The target is bacterial NADH-quinone oxidoreductase subunit C: MTLEEIHQKLLTKFPQAVQGIEETVPEKSLKINPEHIISVIRFMKEEMQFETLGDLCGLDYPALPASCVAYHMQSYAHKMVVRLKCYLPRDGASIESVTALFKAANWLEREAFDMFGIRFNGHPELRRILCPEDWVGHPLRKDYQTPDYYNGMPVPLYFDNSNESPAGNAKT

The starting binder is a nanobody: QVQLQESGGGLVQPGGSLRLSCAASGDIDSLILMGWYRQSPGKQRELVATITKKGWKLHVYSVKGRFTISRENAKNAWYLQMNSLKPEDTGVYYCHAKDEDDEESWGQGTQVTVSS

In silico complex, binder last:
Amino acid sequence: MTLEEIHQKLLTKFPQAVQGIEETVPEKSLKINPEHIISVIRFMKEEMQFETLGDLCGLDYPALPASCVAYHMQSYAHKMVVRLKCYLPRDGASIESVTALFKAANWLEREAFDMFGIRFNGHPELRRILCPEDWVGHPLRKDYQTPDYYNGMPVPLYFDNSNESPAGNAKT
Amino acid sequence: QVQLQESGGGLVQPGGSLRLSCAASGDIDSLILMGWYRQSPGKQRELVATITKKGWKLHVYSVKGRFTISRENAKNAWYLQMNSLKPEDTGVYYCHAKDEDDEESWGQGTQVTVSS
Repeated sequence: MTLEEIHQKLLTKFPQAVQGIEETVPEKSLKINPEHIISVIRFMKEEMQFETLGDLCGLDYPALPASCVAYHMQSYAHKMVVRLKCYLPRDGASIESVTALFKAANWLEREAFDMFGIRFNGHPELRRILCPEDWVGHPLRKDYQTPDYYNGMPVPLYFDNSNESPAGNAKT
Repeated sequence: QVQLQESGGGLVQPGGSLRLSCAASGDIDSLILMGWYRQSPGKQRELVATITKKGWKLHVYSVKGRFTISRENAKNAWYLQMNSLKPEDTGVYYCHAKDEDDEESWGQGTQVTVSS
């Protein structure tokens, strides 16, 4: 099964949800209307043998402007991964949670919320995973600046992203 | 259940270096946070550094430029490289893990003593 065949099948089933193929980055992605993400993912899981959520991550595009959620849908039967992308308003970004479909989405959505400020509606307990609950800001947004003070004291925490390789360390 | 085993503690002079290792066994694929805490005499256990499953790192500011957390997925292990050690770094260091269900696991602790 090819990405084009998946695209066509999803377009036939959800003509209002599929926004096209994104072809300019290291890997192709399907652009999905965020309002239909649950229906699309449920169909891929239940009818197309994409039974595993391999990854869910936030992305920040200040120049668009947009936030984005990327979903890595895995099929062992088809021996493939399909990347879905949902673009959201950069400020006030929200999308429906997929925790009802994938247990792994619980912490993955908390990570995207913590790091990028993307809210996931219907998540059972959406709270920060790494930063303190009262931390101001979202460290992986492109315009993030570490504050000088936290609770009236010099900032107690330091994020080190200089050696970060998300693709290499996030694999199963 | 996840079991954690520290190694690498000891006595070192100020300015010296140590490398702590944490080996994890059991249900390790469920871990989402892996880290190090320390407890100085008479104080509460405090975070030193943590690394997420995806590799995002957080350190306390008091160790900036001196300590580095790292993870070796192939060995199910994470490390704390401690350079330029100071007497105030003295304490018991615990490796720590948290799984997808927010269940925490702790090692037994390893003593680090920085003294001339």

The site combines a helical surface around target W107 and E111, strand residues such as D55, Y158 and F159, and loops bearing R127, L130 and L140. Numbering runs sequentially along each chain, without an antibody scheme. All structures and binding effects here are model predictions, not experimental findings. Each candidate is built from the best design so far and judged against it.

## Candidate 1

Are the binder swaps I32->L and K54->M favourable for binding? They are predicted to be strongly unfavourable, and no reliable pose emerges.

In CDR1, I32 rests against target W107 and I129. In CDR2, K54 forms salt bridges with target D55 and E111 and a hydrogen bond to the backbone of target L56. Methionine's uncharged tip can replace none of these bonds, which makes it the likelier culprit, though the swaps are tested together.

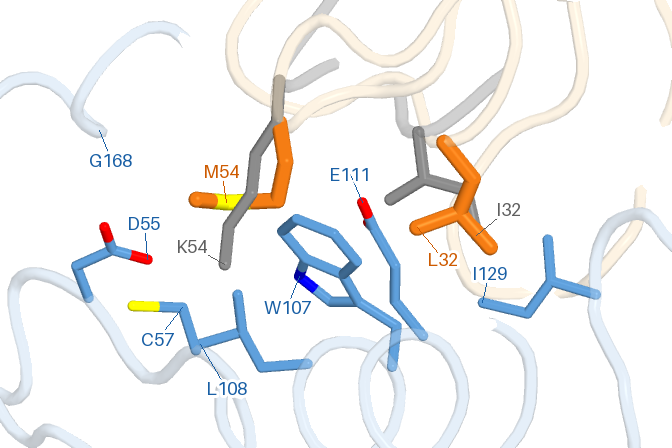
K54->M and I32->L near target D55, W107, E111 and I129, with old side chains gray, new ones orange and target residues blue. Only one of the repeated predictions is pictured each time, with dashes for its possible hydrogen bonds; the description keeps to bonds found in a majority of the models.

## Candidate 2

With L58->Y and D102->Y, how does the binder compare with the best design so far? It is predicted to bind worse, and its placement is uncertain.

Binder L58, in CDR2, sits among the hydrophobic target residues L130, L157 and F159, while D102, in CDR3, pairs with target R110 and R127. Tyrosine brings bulk and a hydroxyl to the first spot and removes the charge from the second. Either could be costly.

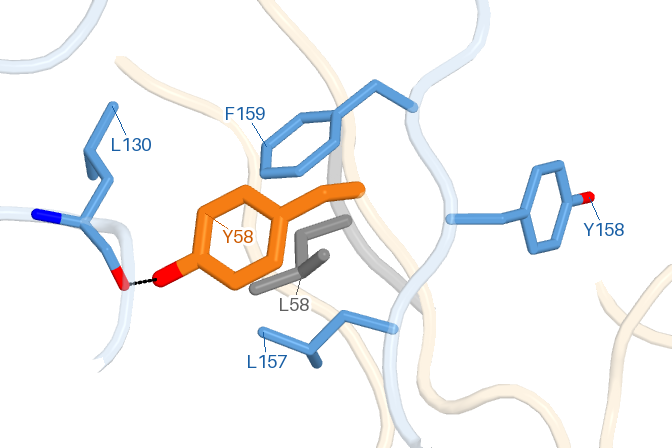
L58->Y beside target L130, L157, Y158 and F159.

## Candidate 3

Does K54->D damage the interface? Yes, predicted binding suffers badly, with no dependable pose.

This swap isolates binder position 54. A long, positive side chain that bridged target D55 and E111 becomes a short, negative one, which those acids would presumably repel. Together with the methionine candidate, this suggests that the spot needs a positive charge.

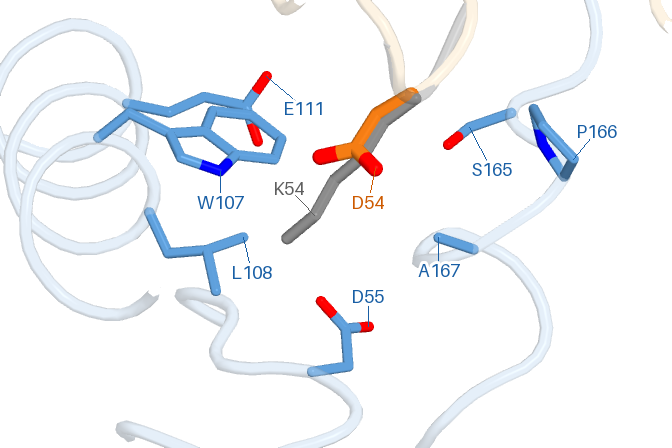
K54->D near target D55, W107, L108 and E111.

## Candidate 4

What is the effect of W56->Y and H59->L on binding? Positive, by prediction, so both CDR2 swaps are carried forward.

Binder W56 lay against target L140, E164 and P166. The smaller tyrosine keeps L140 and meets the helix at E111 and M115. Binder L59, like the histidine, leans on target Y158 and shares a backbone hydrogen bond with it. Leucine may offer that ring a better nonpolar partner, but this candidate cannot divide the credit.

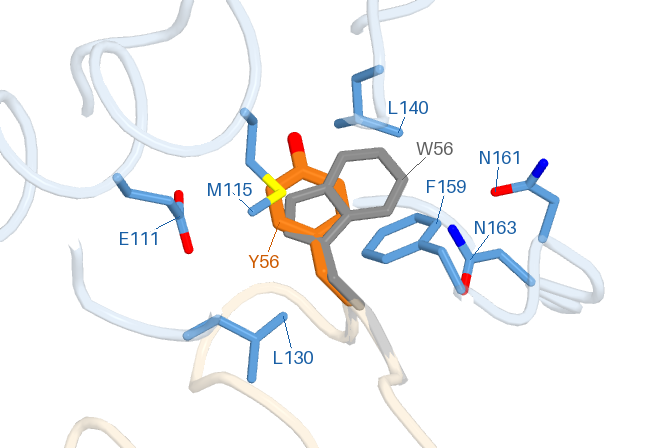
W56->Y among target E111, M115, L130 and L140.

## Candidate 5

Is the I32->Q version a better binder than the best design so far? Yes, it is predicted to be, and Q32 joins Y56 and L59.

Isoleucine offered only nonpolar contact with target W107 and I129. Glutamine gives up I129 but both touches W107 and hydrogen-bonds to it. Binder L33 also settles against W107, while binder K53 leaves it. Tryptophan has a polar NH as well as a broad ring, which may explain why an amide suits it.

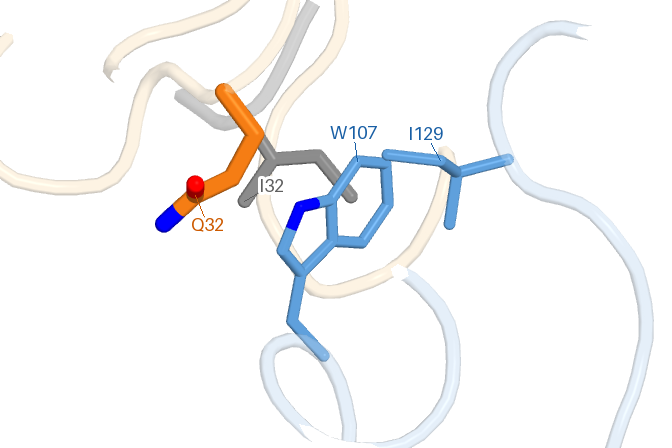
I32->Q beside target W107 and I129.

## Candidate 6

Do T52->N and Y56->H help or hinder binding? The prediction is that they hinder it greatly, leaving no trustworthy pose.

Binder T52, in CDR2, touches target L130, and Y56 covers target E111, M115 and L140. Asparagine lacks threonine's methyl group, and histidine is smaller and more polar than tyrosine. Both may thin the nonpolar contact here.

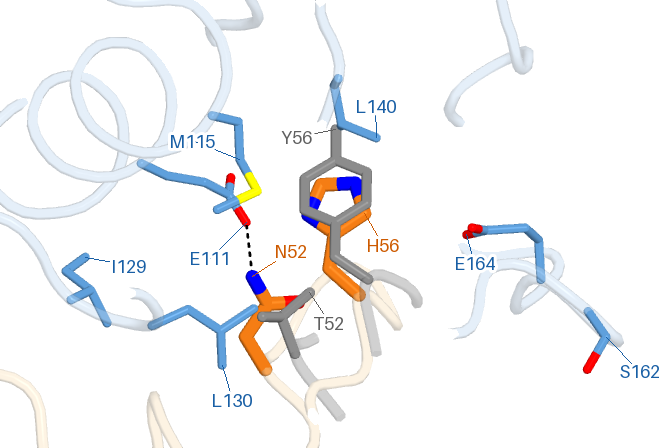
Y56->H and T52->N near target E111, M115, L130 and L140.

## Candidate 7

After T52->Y and L59->I, how does the binder measure up? It is expected to bind far worse, and the model cannot place it with confidence.

Tyrosine may be too large for threonine's place against target L130. Isoleucine branches closer to the backbone than leucine and could sit differently on target Y158. Neither explanation is tested alone.

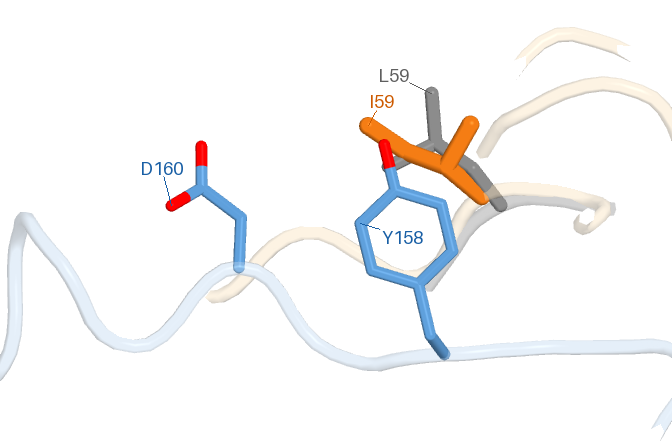
L59->I beside target Y158 and D160.

## Candidate 8

Does G55->N harm the interface? No, predicted binding holds about level, and the glycine stays.

Neither residue makes a lasting target contact from this CDR2 position, although binder Y61, in the framework, loses touch with target V155. Asparagine can adopt some of glycine's unusual backbone angles, which may be why it is tolerated.

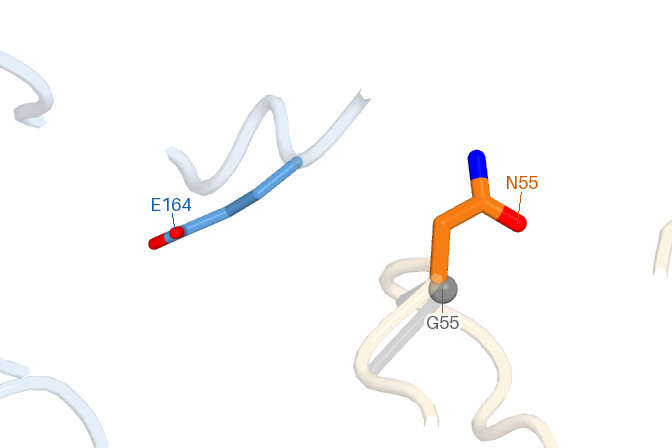
G55->N near target E164.

## Candidate 9

What does L33->F do to binding? Its predicted effect is sharply negative, with no convincing pose.

Binder L33, in CDR1, lies against target W107. A second aromatic ring might seem a natural partner, but phenylalanine is larger and stiffer than leucine. The result suggests that fit matters here more than hydrophobicity alone.

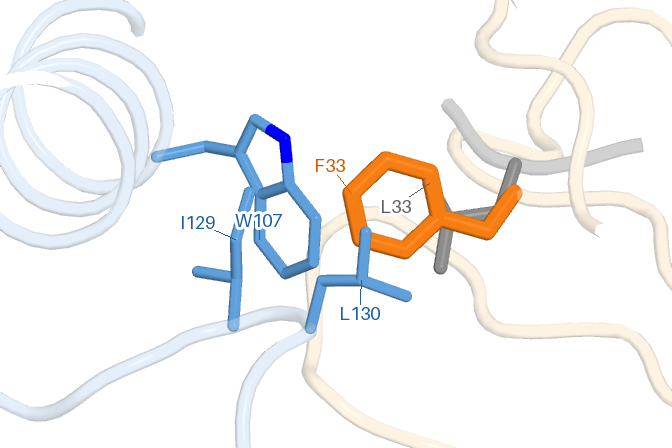
L33->F near target W107, I129 and L130.

## Candidate 10

Do Q32->G and L33->P make a better binder? No, a much poorer one is predicted.

Both original binder residues engage target W107. Now G32 only grazes it, without the hydrogen bond, and P33 merely brushes target I129. Binder K53 returns to W107 and T52 gains a hydrogen bond to target E111, but these apparently cannot replace CDR1's hold. Glycine and proline may also reshape the loop.

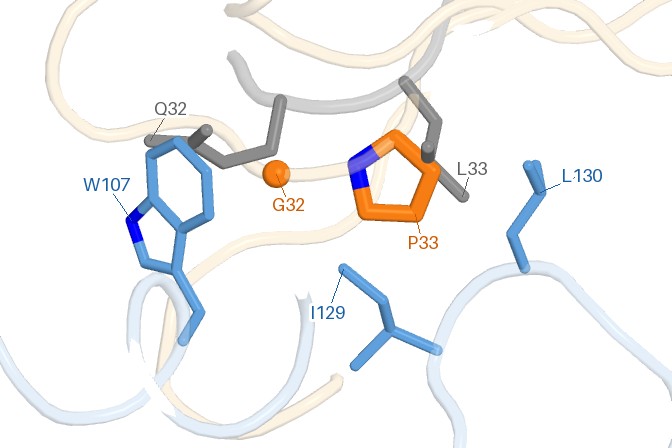
L33->P and Q32->G near target W107, I129 and L130.

## Candidate 11

Are Y56->T and D102->E favourable? They are computed to be unfavourable.

Binder E102 keeps the salt bridges to target R110 and R127 and also reaches W107. Binder T56 hydrogen-bonds to target E111 and touches L130 and F159, but leaves M115 and L140. Meanwhile, binder K54 loses its bonds to target E111 and the L56 backbone, and Q32 loses its hydrogen bond. Removing the ring may unsettle the neighbouring lysine, though the glutamate could contribute.

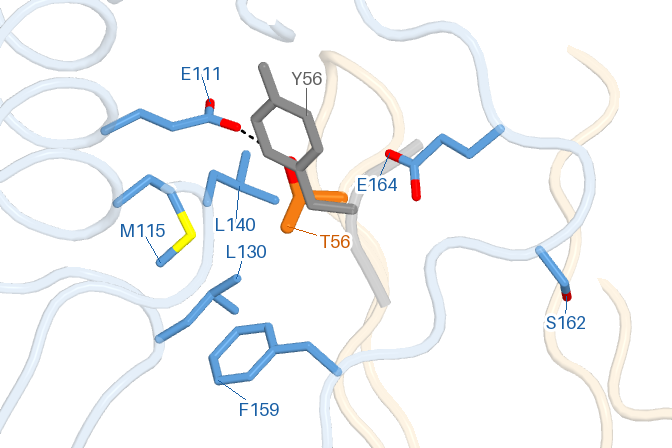
Y56->T among target E111, M115, L130, L140 and F159.

## Candidate 12

How does a binder with T50->D and L58->F compare with the best design so far? Its predicted binding is far worse.

Binder F58 retains leucine's partners and adds target C131, P132, W135 and Y158. However, binder D50, in CDR2, scarcely reaches target L130, where threonine sat snugly. Binder Q32's hydrogen bond and Y61's contact with target Y158 also disappear. A charge beside a hydrophobic patch, or crowding by the ring, may outweigh the added contacts.

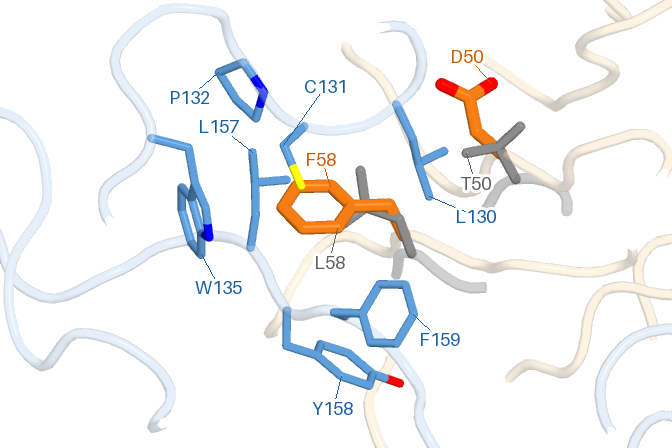
L58->F and T50->D near target L130, P132, W135, L157 and F159.

## Candidate 13

Do Q32->I and L58->K weaken the interface? Yes, binding is expected to suffer.

Binder I32 regains target I129 but cannot hydrogen-bond to W107, and binder L33 shifts from W107 to I129. Binder K58 keeps leucine's partners and adds a hydrogen bond to the target L130 backbone, but brings a charge into nonpolar surroundings. Undoing the earlier gain at position 32 could by itself explain the decline.

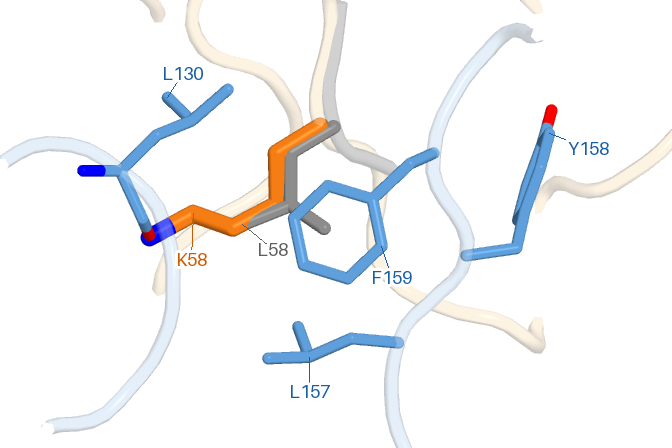
L58->K beside target L130, L157, Y158 and F159.

## Candidate 14

What is the effect of L59->H? Negative, according to the prediction.

Binder H59 keeps the backbone hydrogen bond to target Y158 but no longer nestles against it, and binder Y61 loses contact with target V155 and Y158. This lone reversal supports leucine's share in the earlier paired gain, perhaps through helping both binder residues sit closely on the target.

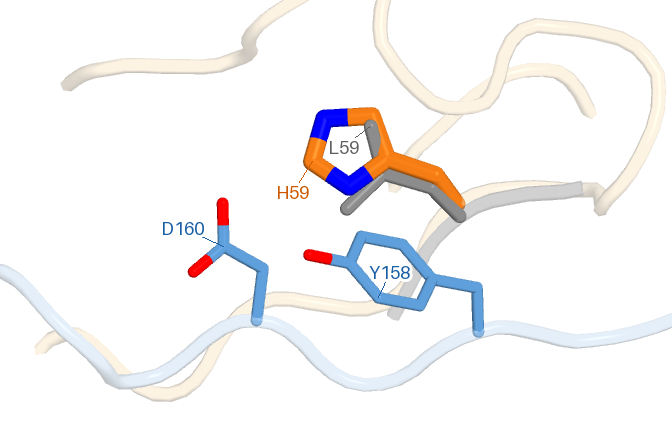
L59->H beside target Y158 and D160.

## Candidate 15

Is the version with Y56->W and L59->H the stronger binder? No, it is modelled as weaker.

Binder W56 now touches target E111, M115 and L140, just as tyrosine does. H59 again keeps only its backbone bond, while binder T52 leaves target L130 and Y61 leaves target Y158. Since histidine alone already lowers predicted binding, this says little about tryptophan versus tyrosine.

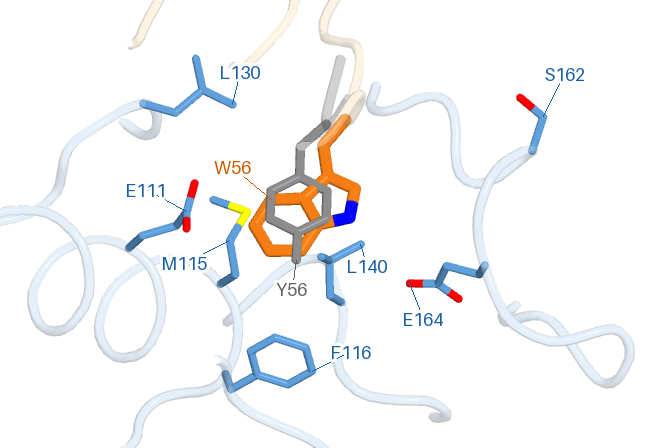
Y56->W among target E111, M115, F116 and L140.

## Candidate 16

Do Y56->R and L58->P work for or against binding? Against it, in the prediction, and the pose shifts.

Binder R56 gives up target M115 and L140 to form salt bridges with D55 and E111, while binder K54 loses D55. P58 abandons target L130, L157 and F159, making only glancing contact with M115 and L140, and Q32's hydrogen bond goes too. Arginine may compete with the lysine, and proline may distort the backbone beside the target strand.

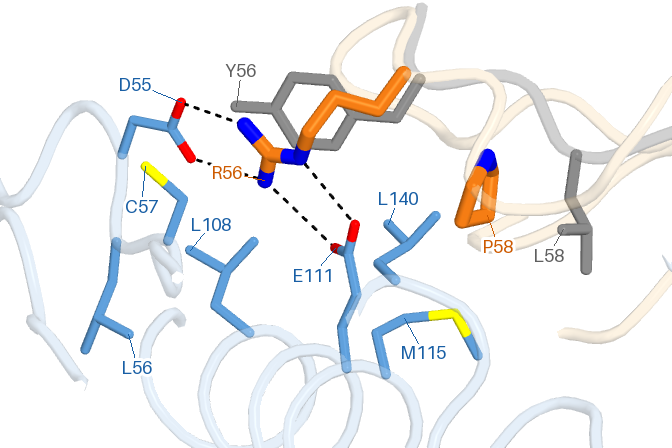
Y56->R and L58->P, with the old binder laid onto the new pose, near target D55, E111, M115 and L140.

## Candidate 17

Where does D99->N leave the binder relative to the best design so far? It is predicted to bind comparably, and the swap is not kept.

Both residues only skim target W107 from CDR3. With no salt bridge to lose, the charge here appears to matter little.

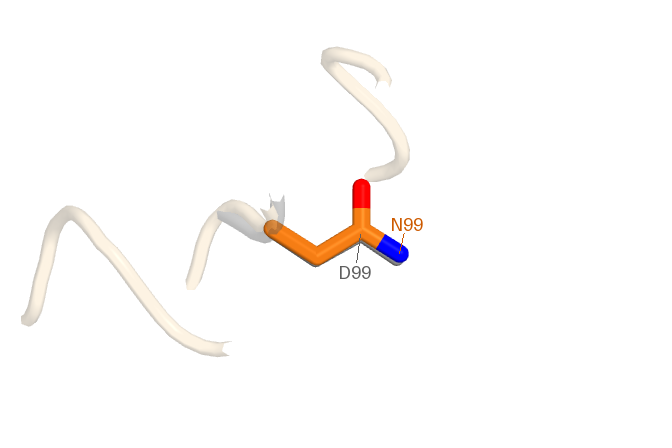
D99->N, with no target residue close enough to be drawn.

## What the target wants

The best design overall is candidate 5, carrying I32->Q, W56->Y and H59->L. It is predicted to bind far better than the starting nanobody, with moderate confidence in its modelled interface.

Its sequence is: QVQLQESGGGLVQPGGSLRLSCAASGDIDSLQLMGWYRQSPGKQRELVATITKKGYKLLVYSVKGRFTISRENAKNAWYLQMNSLKPEDTGVYYCHAKDEDDEESWGQGTQVTVSS

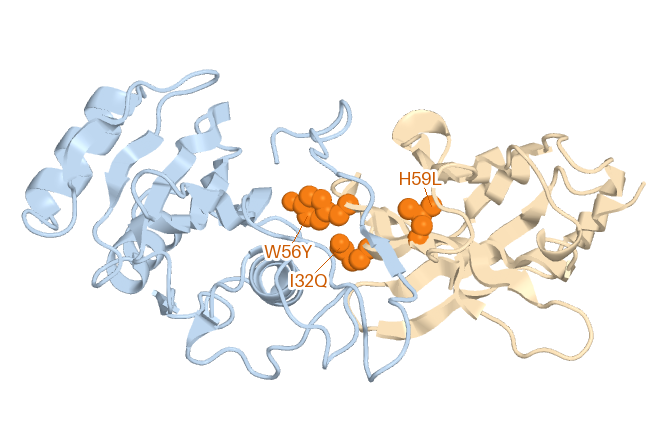
The final complex, with the target pale blue, the binder pale orange and side chains that differ from the start as orange spheres.

The predictions favour a binder whose CDR2 carries most of the interface. It keeps a positive lysine at position 54 for target D55 and E111, an aromatic ring at 56 for M115 and L140, and threonines at 50 and 52 against L130. Leucine at 58 meets target L130, L157 and F159, and leucine at 59 lies on Y158. Backbone hydrogen bonds from binder 57, 59 and 61 hold target D160, Y158 and P156. On the flanks, glutamine at 32 and leucine at 33 engage target W107, and an acid at 102 pairs with target R110 and R127.

Single swaps argue against an acid at binder position 54, phenylalanine at 33 and histidine at 59. Paired swaps, less conclusively, discourage replacing T50, T52 or L58, or removing the large ring at 56. Positions 55 and 99 accept asparagine without predicted gain. Throughout, the predictions favour preserving these well-matched interactions over simply adding contacts.